# Fitting a minibinder to a PemK/MazF family toxin

A phenylalanine one residue from the C terminus closes a helix rich in aromatic side chains. That helix, a nearby β-strand and a hydrophobic loop form the core of the site on our target, a type II toxin-antitoxin system PemK/MazF family toxin from Bacillales. All structures and outcomes here are computed predictions, not laboratory measurements.

Target sequence: MTYKQGDIILIPFPFSDLTGNKKRPALILNKPNVNKQSLLICMMISSVHRHTSSDIPILEWNEAGLLKPSVVRVNKIFTIDGSMVLKRLGCLNQNDFKPILSKFFSLFE

Starting binder, 66 residues: DEEDKEEMKKIMEAIIEALVELRKETKGLGGFKNFDELFDKMEKKLKFFPKRNKGKFFFVLDVEDQ

Folding the sequences together gives this model.
Amino acid sequence: MTYKQGDIILIPFPFSDLTGNKKRPALILNKPNVNKQSLLICMMISSVHRHTSSDIPILEWNEAGLLKPSVVRVNKIFTIDGSMVLKRLGCLNQNDFKPILSKFFSLFE
Amino acid sequence: DEEDKEEMKKIMEAIIEALVELRKETKGLGGFKNFDELFDKMEKKLKFFPKRNKGKFFFVLDVEDQ
């Protein structure tokens, strides 16, 4: 299965636990290279809401394939190989995706 | 051990380069001043935590949040 920028995928998480008991949604940020298996750069998605500017709500979360109102944690990034993806849940529309990227890059200004 | 550190550095730089490319692709996020400066700021602010899964390296990255 080929994954693309803006896809929401289900992955085994947390990053140090390989038992596979915990699964989390994640947002793909980059455009994977089609000619070779690409590293997926992802942001964590969570349904636990915090009062922090680094959490950006997904407005059309249901249309994106999520079961609950959710946020993207733009300061929690990780990489995975495409073989670690359990399934694709859906994708973000541009109205949700663009503010996430804007906030992420503002962390480096 | 030195060879492992050098390989991990190359992977970290490749990840930062991919993030810089992501900014180049997002025309609606405003202007860029300097991609070298962005690279340096990302290198300083990203904390890389290498992990293994199925014999492959991957990274958890944390961005210092104020």

The binder's two helices rest against a hydrophobic patch that includes target L101, F104, F105 and F108. Its second strand pairs with the target through backbone hydrogen bonds, from binder F59 to target T79 and from binder L61 to target I77. Every swap below is made in the binder and judged against the best design so far.

## Step 1: F58M

With F58M, computed binding stays about the same. On the second strand, the phenylalanine lies against target F15, whereas methionine reaches target F13 and F78. One hydrophobic contact seems to substitute for another, and the swap is not kept.

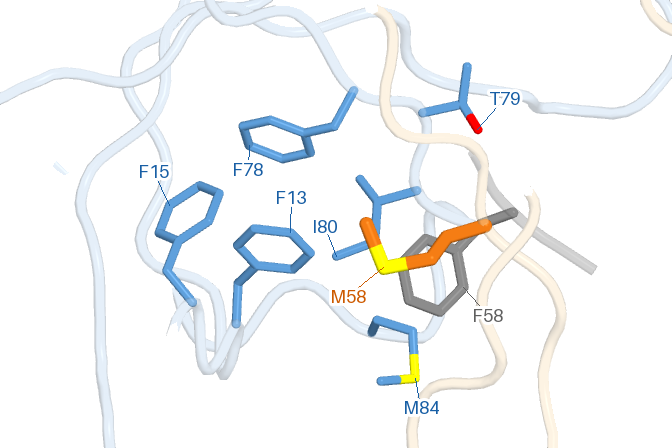
F58M near target F13, F15 and F78, with the old side chain gray, the new one orange and target residues blue. Dashes in these pictures mark polar contacts in a single prediction; only those that persist from model to model count as bonds in the text.

## Step 2: K45L

K45L also leaves computed binding essentially level. The lysine, in the second helix, touches target F108 and hydrogen-bonds to the backbone of target L107. Leucine keeps only the F108 contact, suggesting that the hydrogen bond is dispensable here. Lysine stays.

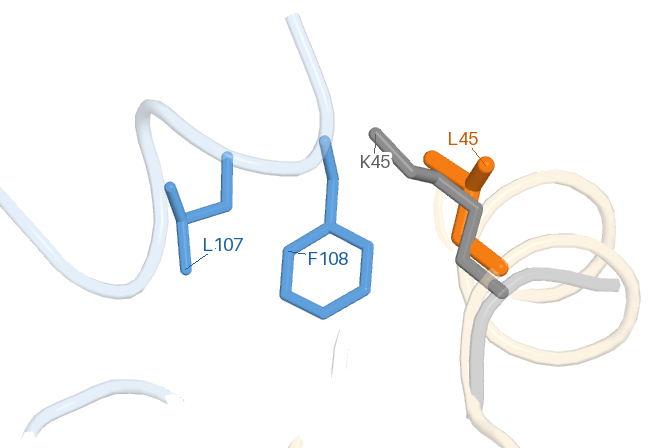
K45L beside target L107 and F108.

## Step 3: L61Y

Computed binding goes down with L61Y. Tyrosine preserves leucine's backbone bond and packing with target I77, and adds target F78. Extra contact is evidently not enough: the large, rigid ring may fit poorly beside the paired strands. The swap is dropped.

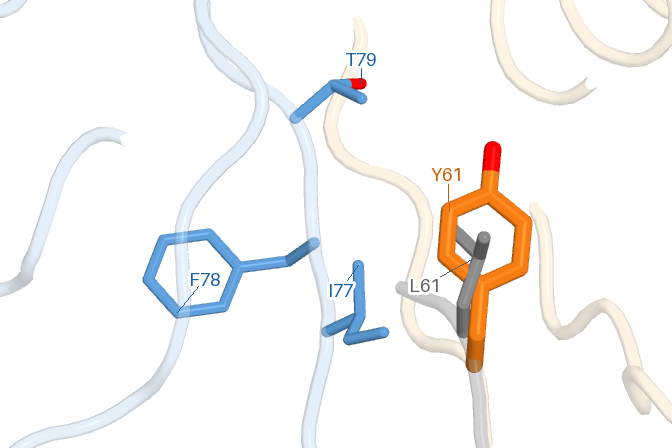
L61Y with target I77, F78 and T79.

## Step 4: V63Y

V63Y makes little difference to computed binding. Valine, at the end of the second strand, nestles among target N75, L107 and F108. Tyrosine packs only against N75 but makes backbone hydrogen bonds to target N75 and K76, while binder F59 loses its bonds to target T79. Gains and losses may cancel, and the starting design stands.

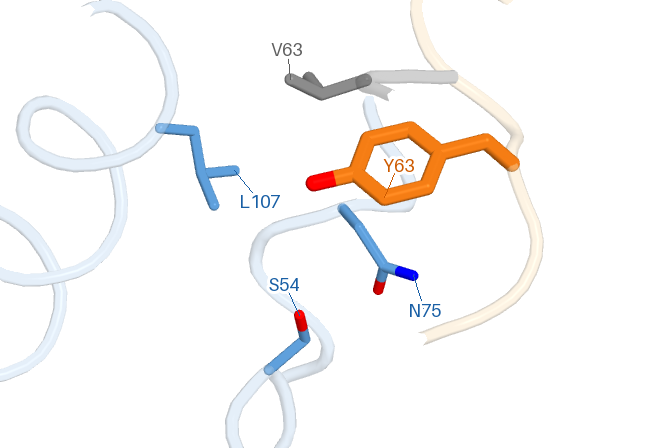
V63Y near target S54, N75 and L107, with the old binder laid onto the new pose.

## Step 5: I15M/E25Y/K56Q

After I15M/E25Y/K56Q, computed binding goes down sharply. In the first helix, position 15 trades target L39 and T79 for I41 and I77, and position 25 leaves target K31 for L101. On the second strand, glutamine 56 touches target I80, giving up lysine's salt bridge to target D81. The whole binder shifts, and no single swap can be blamed. All are discarded.

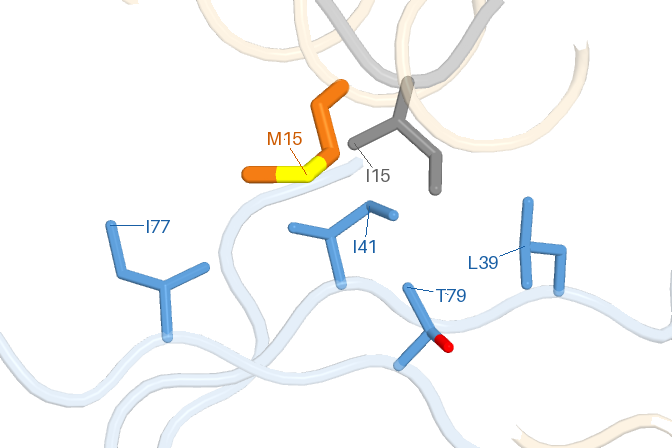
I15M among target L39, I41, I77 and T79.

## Step 6: V60I/L61M/D65N

With V60I/L61M/D65N, computed binding goes up. Isoleucine 60 retains valine's contact with target F15. Methionine 61 keeps the backbone bond and packing with target I77 and also reaches target F78. In the binder's tail, D65 only grazes target L107, and asparagine finds no lasting partner. Better hydrophobic fit along the strand is plausible, though no swap is tested alone. This becomes the best design so far.

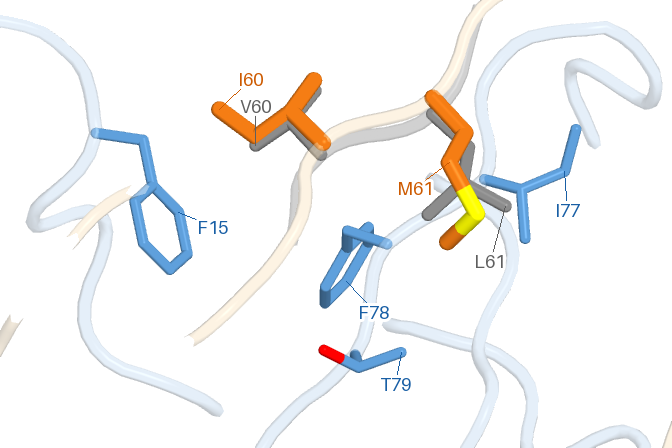
L61M and V60I with target F15, I77, F78 and T79.

## Step 7: R23N/K56Q/I60F

R23N/K56Q/I60F sends computed binding far down. Asparagine 23 still touches target F105, and phenylalanine 60 extends from target F15 to F13 and F78, but glutamine 56 forfeits the salt bridge to target D81. That loss, shared with step 5, is a suspect, although either companion swap could contribute. None is kept.

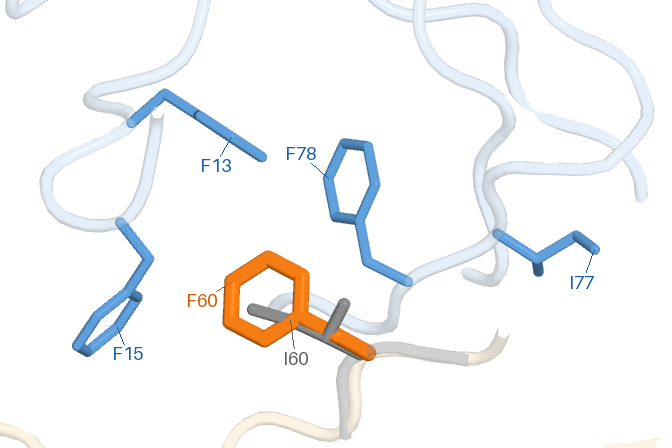
I60F with target F13, F15, I77 and F78.

## Step 8: R23I

Computed binding goes down when R23I is made alone. Both side chains reach from the first helix to target F105, but binder M42 now loses contact with that ring. Short, branched isoleucine may suit the aromatic surface less well than long, flexible arginine, which is retained.

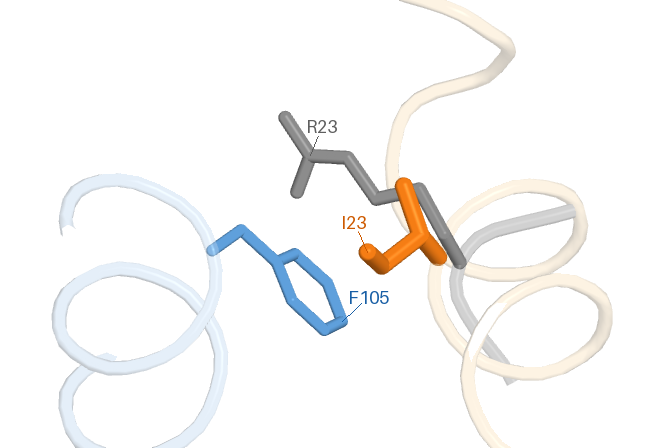
R23I beside target F105.

## Step 9: I15L/R23Q/M42F

For I15L/R23Q/M42F, computed binding drops steeply. Position 15 moves from target L39 and T79 to I41, while glutamine 23 stays on target F105. Binder M42, in the second helix, spans target F104, F105 and F108, but phenylalanine misses F104. A rigid ring may follow this surface poorly, though its effect is not isolated. The set is rejected.

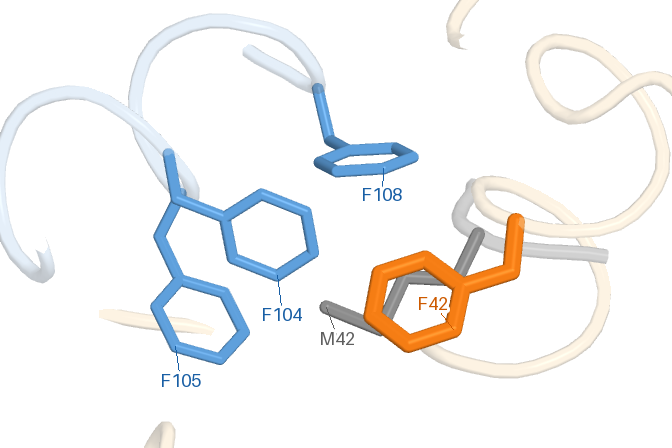
M42F against target F104, F105 and F108.

## Step 10: F32Y/K56Y/V63N

F32Y/K56Y/V63N takes computed binding down a long way. Beforehand, the binder's loop residue F32 lies on target F108 and E109, its K56 pairs with target D81, and its V63 meets target N75, L107 and F108. The variant cannot be placed reliably, so its contacts are unknown. Losing a charge and a nonpolar side chain together may be too costly, and the swaps are dropped.

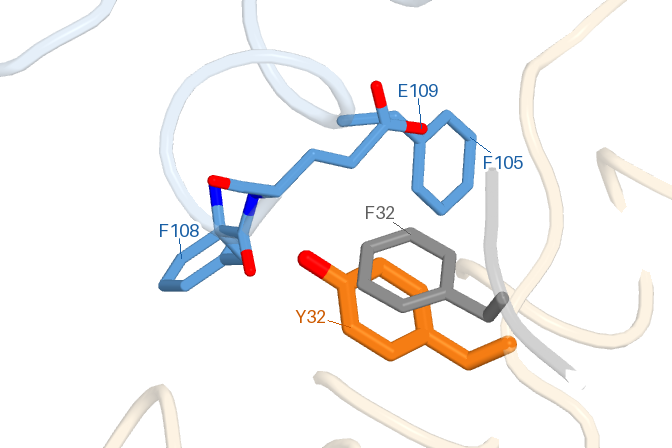
F32Y near target F105, F108 and E109.

## Step 11: F32L

Computed binding holds about steady with F32L. Leucine gives up the ring's contacts with target F108 and E109, while binder T26 gains one with target L101. The loop's contacts thus appear minor or replaceable. The step 6 design remains in place.

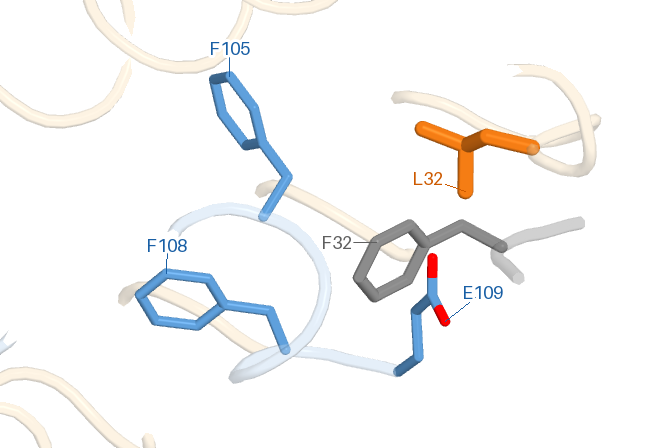
F32L near target F105, F108 and E109.

## Step 12: F32H/K45R/V63W

With F32H/K45R/V63W, computed binding goes down heavily. Histidine 32 keeps target F108 and hydrogen-bonds to its backbone, arginine 45 loses hold of target L107 and F108, and tryptophan 63 retains valine's partners. Meanwhile, binder M42 parts from target F104 and F105. Added bulk might displace the second helix, but the responsible swap is unclear, and none is carried forward.

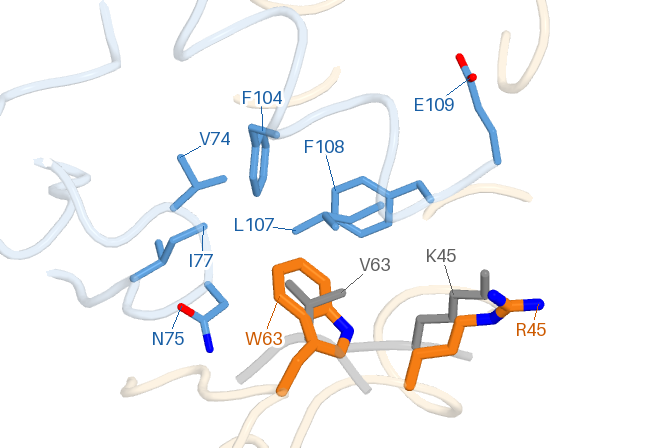
V63W and K45R near target N75, F104, L107 and F108.

## Step 13: M42Q

M42Q drives computed binding far down. Methionine sits among target F104, F105 and F108, whereas the glutamine variant has no dependable modelled position on the target. Because the side chains are similar in length, polarity is the likely cause: an amide would shed water without finding good hydrogen-bond partners among these rings. Methionine stays.

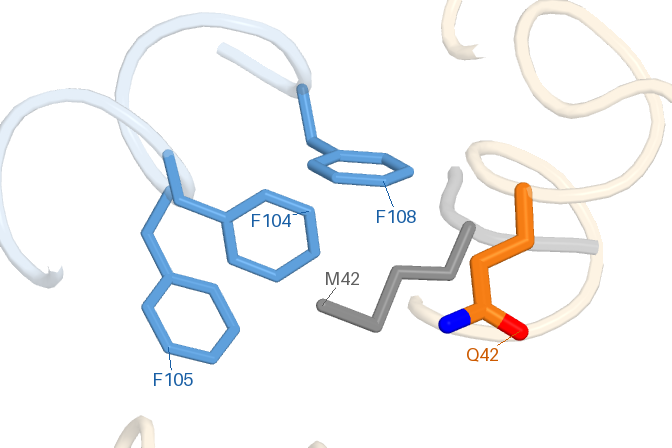
M42Q with target F104, F105 and F108.

## Step 14: M61I

Computed binding goes up with M61I. Isoleucine keeps the backbone bond and packing with target I77 but lets go of target F78, and binder I60 gains target F13. β-branched residues favor strand geometry, which may help seat this segment. As step 3 also suggests, reaching F78 is no advantage in itself. This variant is now the best design so far.

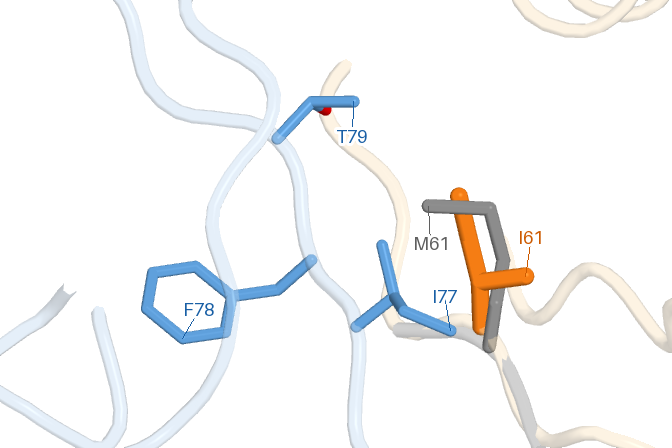
M61I with target I77, F78 and T79.

## Step 15: F57K

F57K brings computed binding down. Neither side chain at this second-strand position contacts the target consistently, yet the first helix changes partners, with binder L22 losing target L29 and F105. Local contacts do not explain the result, and an effect on the binder's own fold is possible. Phenylalanine is retained.

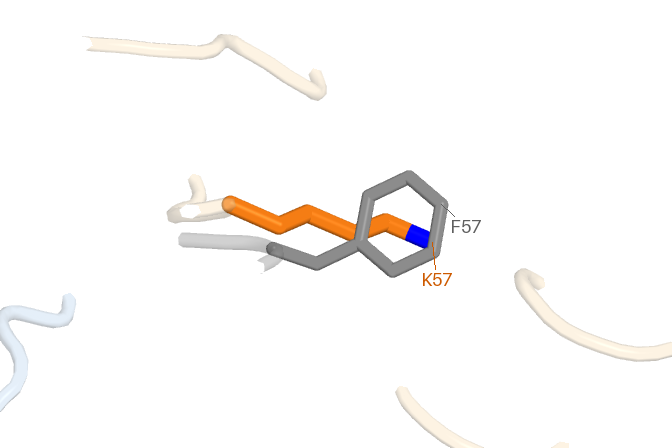
F57K, with no target residue close enough to draw.

## Step 16: V20K

After V20K, computed binding goes down. This first-helix position has no lasting target contact before or after, although binder M42 loses target F104 and binder I60 loses target F13. The effect is presumably indirect, perhaps from a charge disturbing the binder's internal packing. Valine stays.

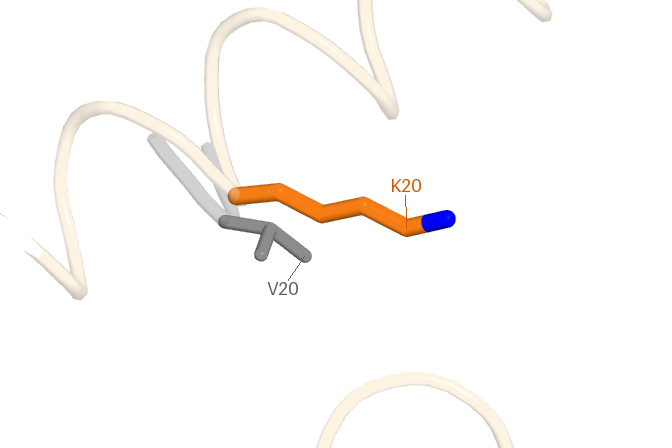
V20K, with no target residue near enough to show.

## Step 17: R23F/K41I/D62E

R23F/K41I/D62E leaves computed binding roughly unchanged. Phenylalanine 23 keeps target F105, isoleucine 41 only brushes target F108 where lysine rested against it, and glutamate 62 preserves the salt bridge to target K76. The swaps may each be tolerated or may offset one another. They are not adopted.

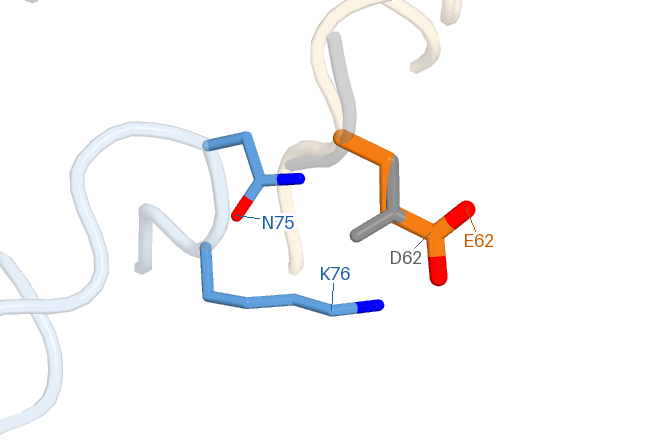
D62E beside target N75 and K76.

## The final design

The best design overall comes from step 14. It differs from the start by V60I/L61I/D65N, with better computed binding and a confidently predicted interface.

Final sequence: DEEDKEEMKKIMEAIIEALVELRKETKGLGGFKNFDELFDKMEKKLKFFPKRNKGKFFFIIDVENQ

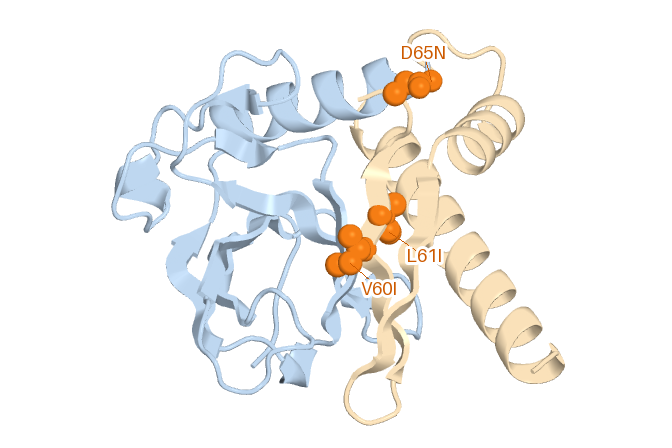
The final complex, with the target pale blue, the binder pale orange and the side chains changed by V60I/L61I/D65N as orange spheres.

## What this target wants from a binder

The predictions favor a flexible, nonpolar methionine at binder position 42, against target F104, F105 and F108. Binder L19 and L22 cover the adjoining hydrophobic surface, though neither is varied. At binder position 23, arginine does better than isoleucine beside target F105, and phenylalanine is tolerated in one combination.

Along the strand, they favor backbone pairing with target I77 and T79, supported by compact aliphatic side chains. The case is clearest for binder I61, while I60 arrives only alongside other swaps. The best design also keeps a positive charge at binder position 56 for target D81 and a negative one at 62 for target K76. Every variant lacking binder K56 fares far worse, although each carries other swaps too.

In the binder, the predictions argue against a polar amide at 42, tyrosine at 61, and lysine at 20 or 57, where hydrophobic residues seem to matter even without steady contact with the target.